Fitting a nanobody to a bacterial ATPase domain protein

The surface this nanobody covers is made of helices and a glycine-rich loop. It offers exposed backbone, a leucine and several aromatic rings, along with charged glutamate and lysine side chains. It belongs to a bacterial histidine kinase/HSP90-like ATPase domain-containing protein, and the sequence here may be just one domain of it.

Target sequence: MRYGKETKLGTSDVLDKSEEYFGEGGLGLELVSRDDCCISLVGGGGHVTVTVSEGEKTSVDLETREWDYHVKKFMADELK

Starting nanobody: EVQLVESGGGLVQAGGSLRLSCVASGITLGDGIHAWYRQPPGNERDWVATIFGSDTFYADSVKGRFTVSRDNAKNTLYLQMNSLEPEDTATYYCWDYYRKIWGQGTLVTVSS

This is the structural model for those sequences.
Amino acid sequence: MRYGKETKLGTSDVLDKSEEYFGEGGLGLELVSRDDCCISLVGGGGHVTVTVSEGEKTSVDLETREWDYHVKKFMADELK
Amino acid sequence: EVQLVESGGGLVQAGGSLRLSCVASGITLGDGIHAWYRQPPGNERDWVATIFGSDTFYADSVKGRFTVSRDNAKNTLYLQMNSLEPEDTATYYCWDYYRKIWGQGTLVTVSS
Repeated sequence: MRYGKETKLGTSDVLDKSEEYFGEGGLGLELVSRDDCCISLVGGGGHVTVTVSEGEKTSVDLETREWDYHVKKFMADELK
Repeated sequence: EVQLVESGGGLVQAGGSLRLSCVASGITLGDGIHAWYRQPPGNERDWVATIFGSDTFYADSVKGRFTVSRDNAKNTLYLQMNSLEPEDTATYYCWDYYRKIWGQGTLVTVSS
């Protein structure tokens, strides 16, 4: 499933929050890759991929398998 | 004020068990995101386990041996540690994700 949201957070802040929330200390998903646009994590037979782009606000695209509830909660709690 | 206080650490023989407690005060744990970390002597703090609402997550090194749970009536987070090994020796900390608060730590020493 794919989800989208705009946020006042910068692109690096979104990626940092994504790594903290989905990775170790959060859901415990394994970090597969991170660069300046994108982060990918895997675990529990699924994945989370977060893609950011700059604009007047940061556009955030979240694509996941198996982690939809947690992605929606991340968007509500962390992306303001 | 808001505090997390760990207890239950001590010296235990390899193969033994311990149960750690983390009592919260000034806040209600509820269905929040709470975790256990550990810091082995001379090393960085490593993630151990997370409870996220009713879901639980574990580092690979502790799966099948450790169980995280929460008792909301006692406002307490637990870590049940079974089949302990010398490499489990560390100071164990509890963590509240949203408030970014650590406990003081409780030392666990596992002897061979």

All structures and binding changes here are computed from modelled interfaces, and none is measured. Residues are numbered sequentially along each chain, without an antibody numbering scheme. Each step makes substitutions in the template, meaning the best design so far, and is judged against it.

What does Phe52Leu do in the nanobody's CDR2 loop? It is predicted to impair binding. The original ring rests against the target's Tyr21, Leu27, His70 and Lys73, while the leucine variant cannot be placed with confidence. A smaller side chain may cover this patch less well. The starting design remains the template.

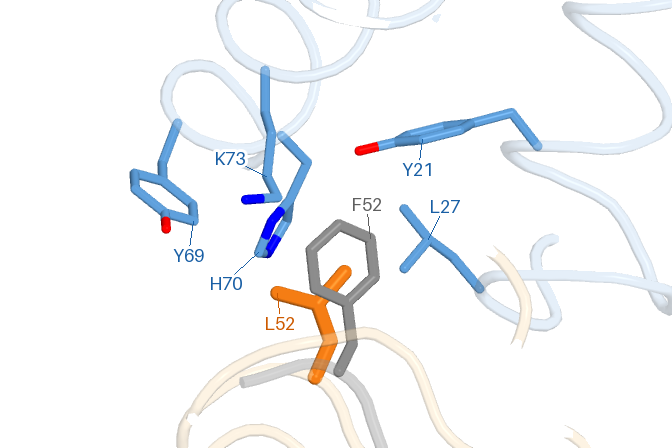
Phe52Leu near target Tyr21, Leu27, His70 and Lys73, with the old side chain gray, the new one orange and target residues blue. In every panel, a dashed line is a polar contact in that particular model; the text counts only contacts that most of the models share.

What about Phe52Leu/Tyr97Arg, which pairs that substitution with one in CDR3? Predicted affinity rises, and this becomes the template. Leu52 touches the target's Tyr21 and Lys73, giving up Leu27 and His70. Where Tyr97 lay against target Glu20, Tyr21 and Glu78, arginine forms salt bridges with the glutamates, still touches Tyr21 and hydrogen-bonds to the backbone of Lys17. The binder's Tyr98 loses its hydrogen bond and packing with target Asp77. Since leucine alone is unfavorable, the gain probably comes from arginine complementing the acidic patch.

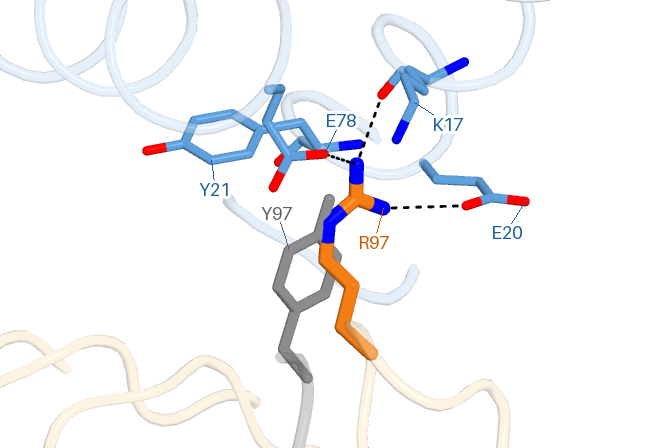
Tyr97Arg with target Lys17, Glu20, Tyr21 and Glu78.

How does Phe57Asn fare in CDR2? It is predicted to be very harmful. Phe57 lies against the target's Leu27 and Trp67, and the variant has no reliable modelled position. A small polar amide is probably a poor partner for those hydrophobic side chains, and phenylalanine stays.

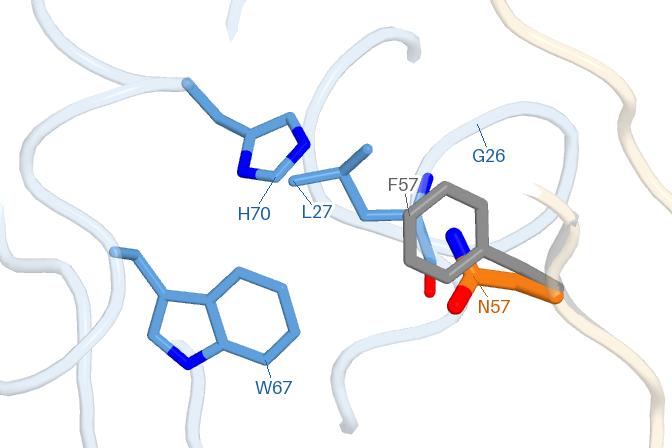
Phe57Asn, laid onto the template's pose, near target Leu27 and Trp67.

What happens with Thr50Asn/Asp55Gly, both in CDR2? The predicted effect is strongly negative. In the template, Thr50 sits against target Gly26 and hydrogen-bonds to its backbone, while Asp55 hydrogen-bonds to target His70. The variant's placement is uncertain. Either bond could be disrupted, and glycine may loosen the loop, but the substitutions cannot be judged separately. Neither is kept.

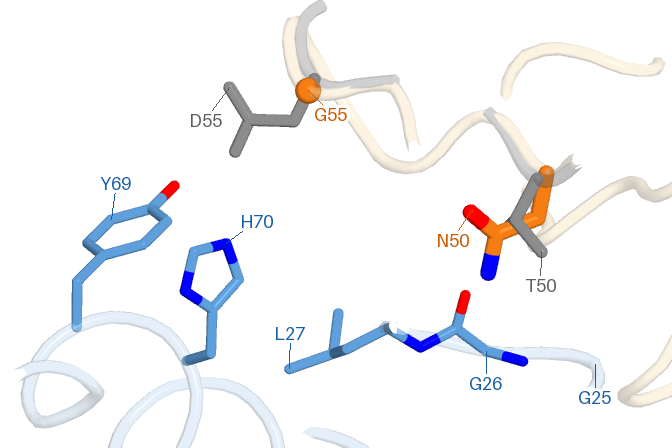
Thr50Asn/Asp55Gly, laid onto the template's pose, near target Gly26 and His70.

And Asp55Lys on its own? Predicted affinity falls sharply, so aspartate remains. No dependable complex emerges to show where the lysine goes. A long, positive side chain plausibly cannot reproduce the hydrogen bond that the short, negative aspartate makes with target His70.

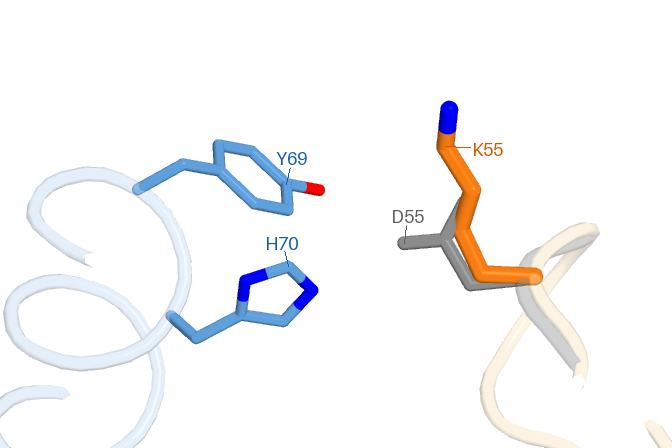
Asp55Lys, laid onto the template's pose, beside target Tyr69 and His70.

What follows from Phe57Gly? It is predicted to impair binding severely and is dropped. Glycine has no side chain to lay against the target's Leu27 and Trp67, and it makes the backbone more flexible. Either could matter, though the modelled arrangement is too uncertain to tell.

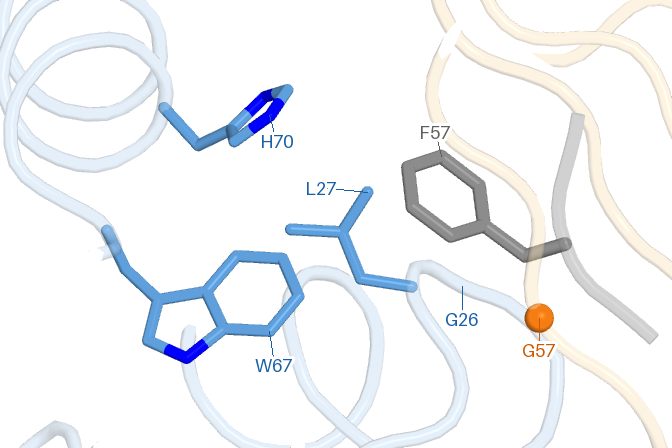
Phe57Gly with target Gly26, Leu27, Trp67 and His70.

How does Ile33Met, in CDR1, change things? It is predicted to improve binding greatly, and it joins the template. Isoleucine touches only Tyr21 on the target, whereas methionine keeps that contact and also reaches Gly26. Its longer, unbranched chain probably fits better between the helix and the glycine-rich loop. The gain comes even though the binder's Arg97 loses its packing against target Glu20 and Tyr21, while retaining its salt bridges.

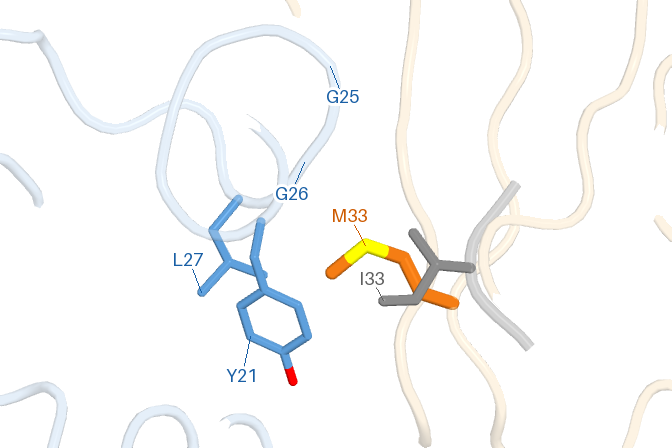
Ile33Met with target Tyr21, Gly25, Gly26 and Leu27.

What does Phe57Asn do now that Met33 is present? The predicted effect is again strongly negative. Asparagine still touches target Leu27 but loses Trp67, and the binder's framework residue Trp47 loses target Gly28. New contacts do appear: binder Asp31 forms a salt bridge with target Lys73, Thr50 hydrogen-bonds to the backbone of target Gly25, and Leu52 meets target Tyr21. Apparently these cannot make up for the missing ring, and the template is unchanged.

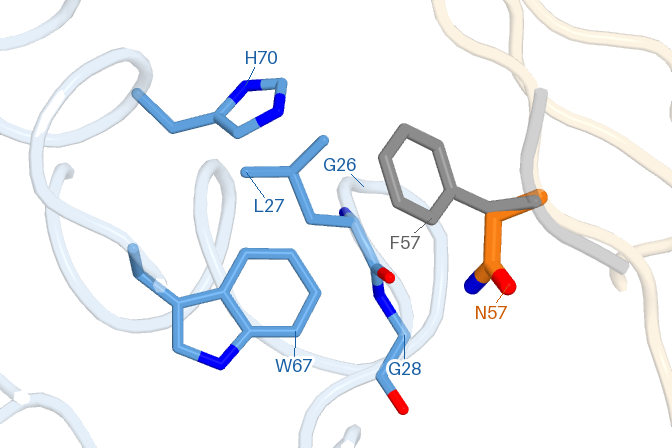
Phe57Asn with target Leu27, Gly28 and Trp67.

What comes of Leu52Asp/Tyr98Thr, spanning CDR2 and CDR3? The pair is predicted to be very harmful and is set aside. Leucine's packing against target Lys73 gives way to a salt bridge from aspartate, and binder Arg97 settles back against target Glu20 and Tyr21. Position 98 has no lasting contact before or after. Stripping water from aspartate may cost more than the salt bridge repays, although a contribution from threonine cannot be excluded.

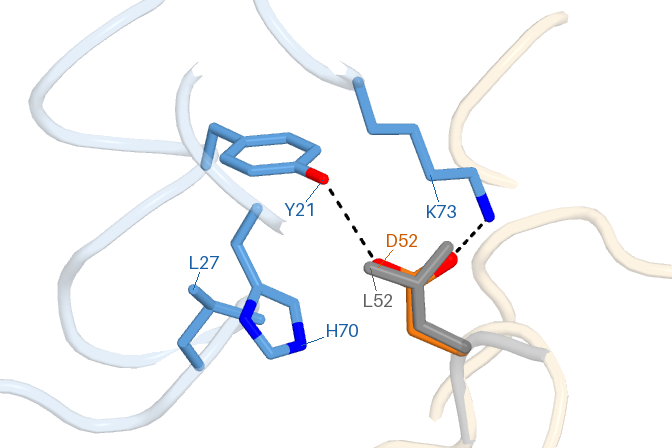
Leu52Asp with target Tyr21, Leu27, His70 and Lys73.

How about Leu52His alone? Predicted affinity falls a long way. Histidine touches the target's Tyr21 but gives up leucine's contact with Lys73. The stem of a lysine is hydrocarbon, so a nonpolar neighbor may suit it better than a polar ring does. Leucine stays.

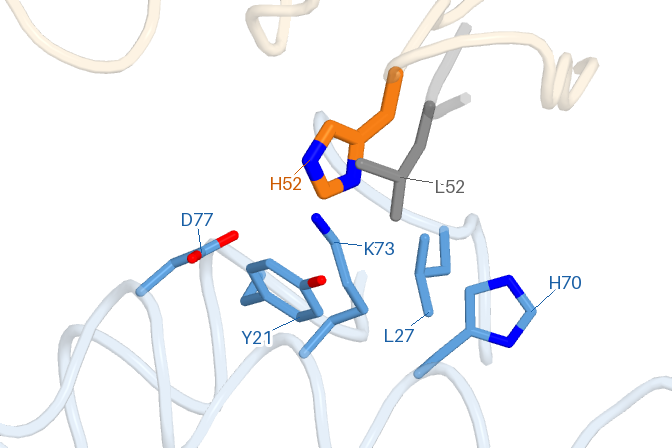
Leu52His with target Tyr21, His70, Lys73 and Asp77.

What is the effect of Arg97Tyr, which restores the starting residue? It is predicted to be harmful. Tyrosine rests against target Glu20 and Tyr21, but the salt bridges to Glu20 and Glu78 are gone. Charge pairing seems worth more than this packing, even though arginine sits near the target's positive Lys17. The template keeps arginine.

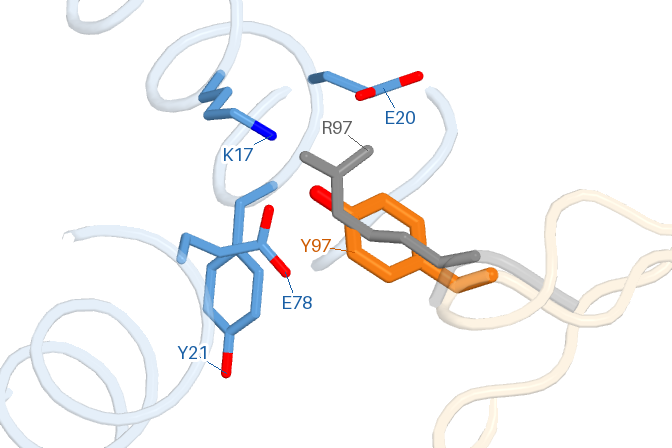
Arg97Tyr with target Lys17, Glu20, Tyr21 and Glu78.

Where does Arg97Asp lead? Predicted affinity falls steeply, and the substitution is discarded. The variant has no trustworthy placement, so its contacts are unknown. The likely trouble is repulsion, since a negative side chain now occupies the position that paired with target Glu20 and Glu78.

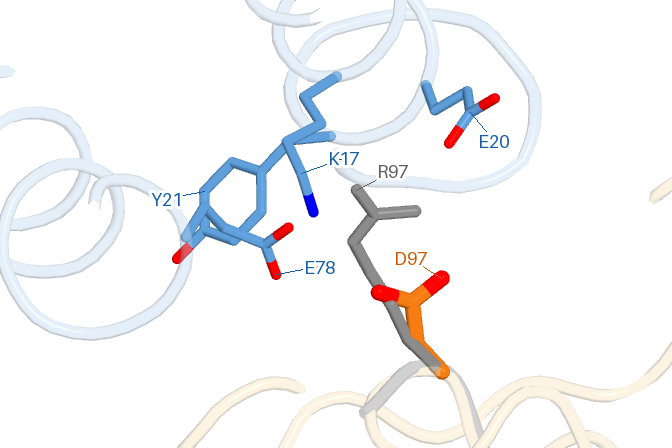
Arg97Asp, laid onto the template's pose, near target Lys17, Glu20 and Glu78.

Back in CDR2, what does Phe57Glu bring? It is predicted to impair binding greatly and is not kept. How this variant would sit is unresolved, but a carboxylate prefers water and probably cannot replace a hydrophobic ring against the target's Leu27 and Trp67.

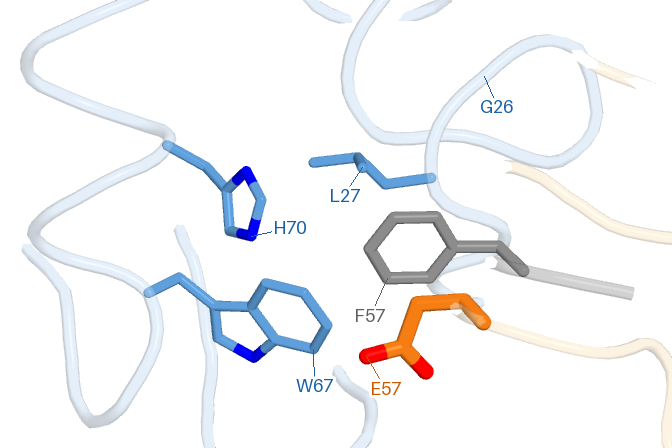
Phe57Glu with target Gly26, Leu27, Trp67 and His70.

How does the design respond to Arg97Leu? The predicted effect is strongly negative, so arginine remains. Leucine only grazes target Glu20 and cannot form salt bridges with it or with Glu78. The binder's framework Tyr37 gains a contact with target Gly25, which seems small compensation. Leucine appears to offer neither arginine's charge nor the broad face of a ring.

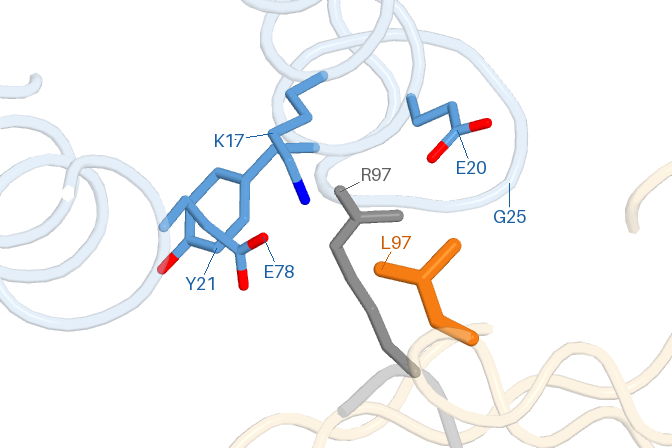
Arg97Leu with target Glu20, Tyr21, Gly25 and Glu78.

What about Leu52Trp/Tyr98Glu? Together they are predicted to be very harmful, and neither is carried forward. In the template, Leu52 leans on target Lys73 and Tyr98 has no stable partner. The variant yields no convincing complex. Tryptophan may be too bulky, or the added negative charge may be unwelcome, and this step cannot distinguish the two.

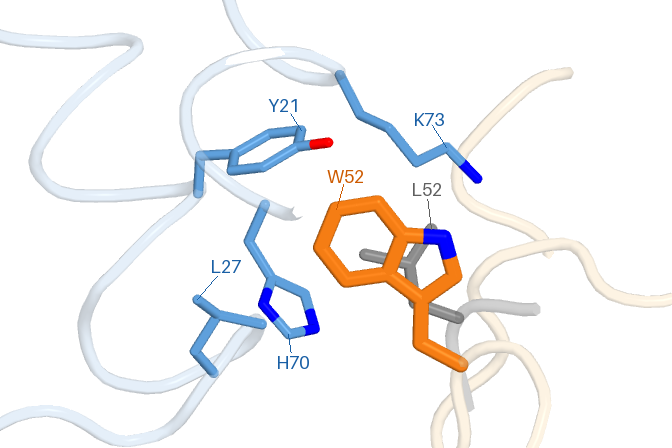
Leu52Trp with target Tyr21, Leu27, His70 and Lys73.

How does Phe57Gly behave in the template containing Met33? Predicted affinity again falls sharply, and phenylalanine is retained. With no ring to meet target Leu27 and Trp67, the nanobody's position becomes uncertain. The improvement at position 33 does not appear to make this contact dispensable.

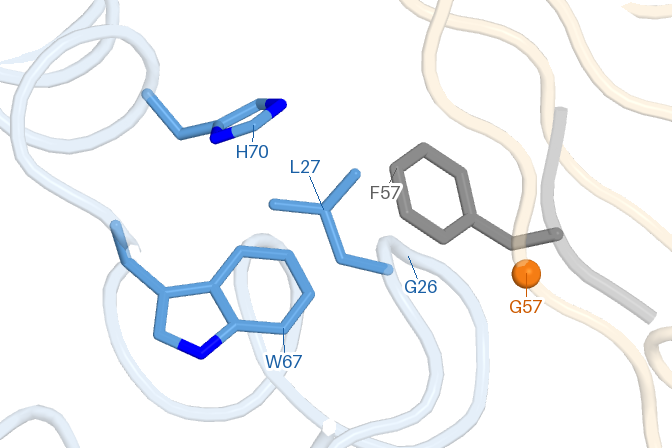
Phe57Gly near target Leu27 and Trp67.

What does Arg97Phe do? It is predicted to impair binding, leaving the template as it is. Like tyrosine, phenylalanine lies against target Glu20 and Tyr21 and forfeits the salt bridges. Both rings cost less than leucine or aspartate, which suggests that aromatic packing is a partial substitute for positive charge here.

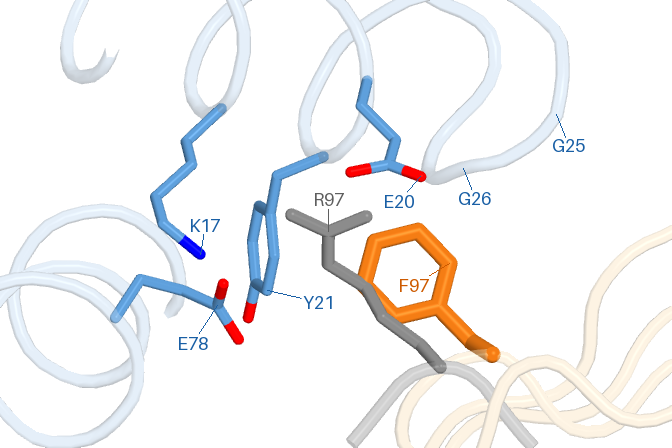
Arg97Phe with target Lys17, Glu20, Tyr21 and Glu78.

And Tyr98Ser, next door in CDR3? It is predicted to be helpful, and serine enters the template. Neither the tyrosine nor the serine makes a persistent contact with the target, so the contacts do not explain the gain.

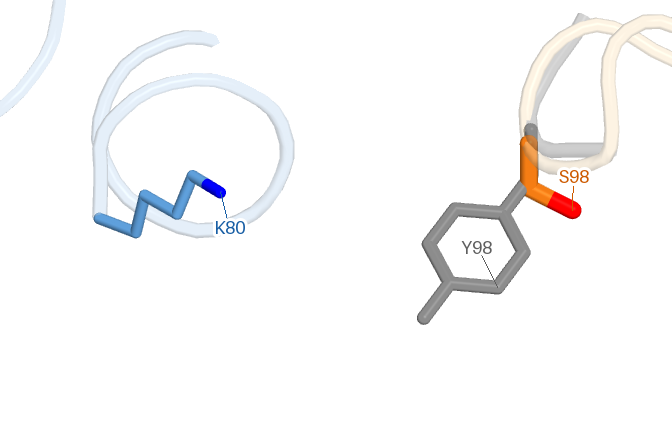
Tyr98Ser with target Lys80.

What results from Met33Leu/Asp55Gln, across CDR1 and CDR2? The predicted effect is negative, and the pair is not adopted. Leucine touches target Tyr21 and Gly26 as methionine does. Glutamine preserves the hydrogen bond to target His70 and also packs against it. With the same partners retained, the contacts give no clear reason for the decline, and neither substitution can be singled out.

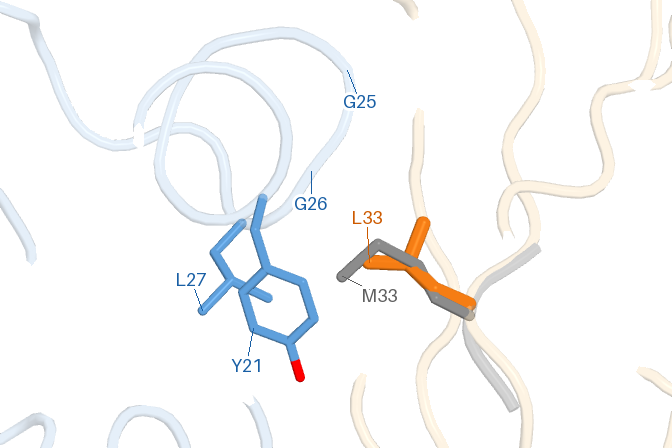
Met33Leu with target Tyr21, Gly25, Gly26 and Leu27.

The best design overall carries Ile33Met/Phe52Leu/Tyr97Arg/Tyr98Ser. It is predicted to bind far better than the starting nanobody, and its interface is modelled with confidence.

Final sequence: EVQLVESGGGLVQAGGSLRLSCVASGITLGDGMHAWYRQPPGNERDWVATILGSDTFYADSVKGRFTVSRDNAKNTLYLQMNSLEPEDTATYYCWDRSRKIWGQGTLVTVSS

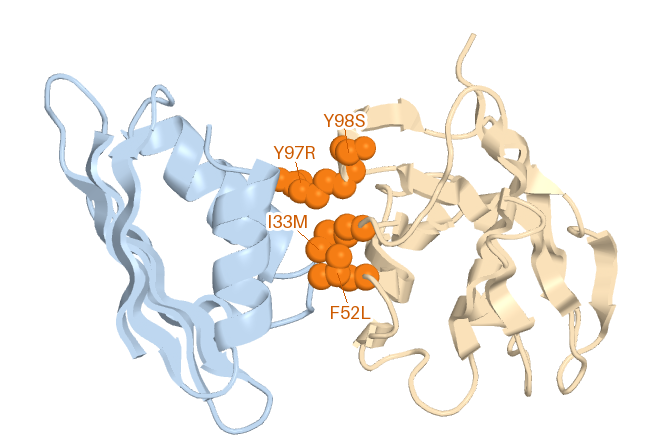
The whole final complex, with the target pale blue, the binder pale orange and the side chains that differ from the start as orange spheres.

For this target, the predictions favor hydrophobic contact around the glycine-rich loop and positive charge beside the glutamates. Methionine at binder position 33 spans target Tyr21 and Gly26. Phenylalanine at 57 covers target Leu27 and Trp67, where asparagine, glycine and glutamate all carry large predicted penalties. Arginine at 97 pairs with target Glu20 and Glu78. Aromatic rings come second there, and leucine and aspartate are best avoided.

The favored design also keeps the short hydrogen-bonding side chains of Thr50 and Asp55, which meet the target's Gly26 backbone and His70, and lysine at 55 is strongly disfavored. Binder Trp47 covers target Glu24, Gly25 and Gly28, and binder Lys100 pairs with target Glu20, although neither position is varied. At 98, serine is preferred to tyrosine without making a steady contact.

At position 52, beside target Lys73, the predictions lean toward a nonpolar side chain of moderate size. Leucine need not be the ideal one, since phenylalanine does better in the starting design and is never tried alongside Arg97. Histidine is one to avoid there, and aspartate and tryptophan are suspect, though each is tried only with a second substitution.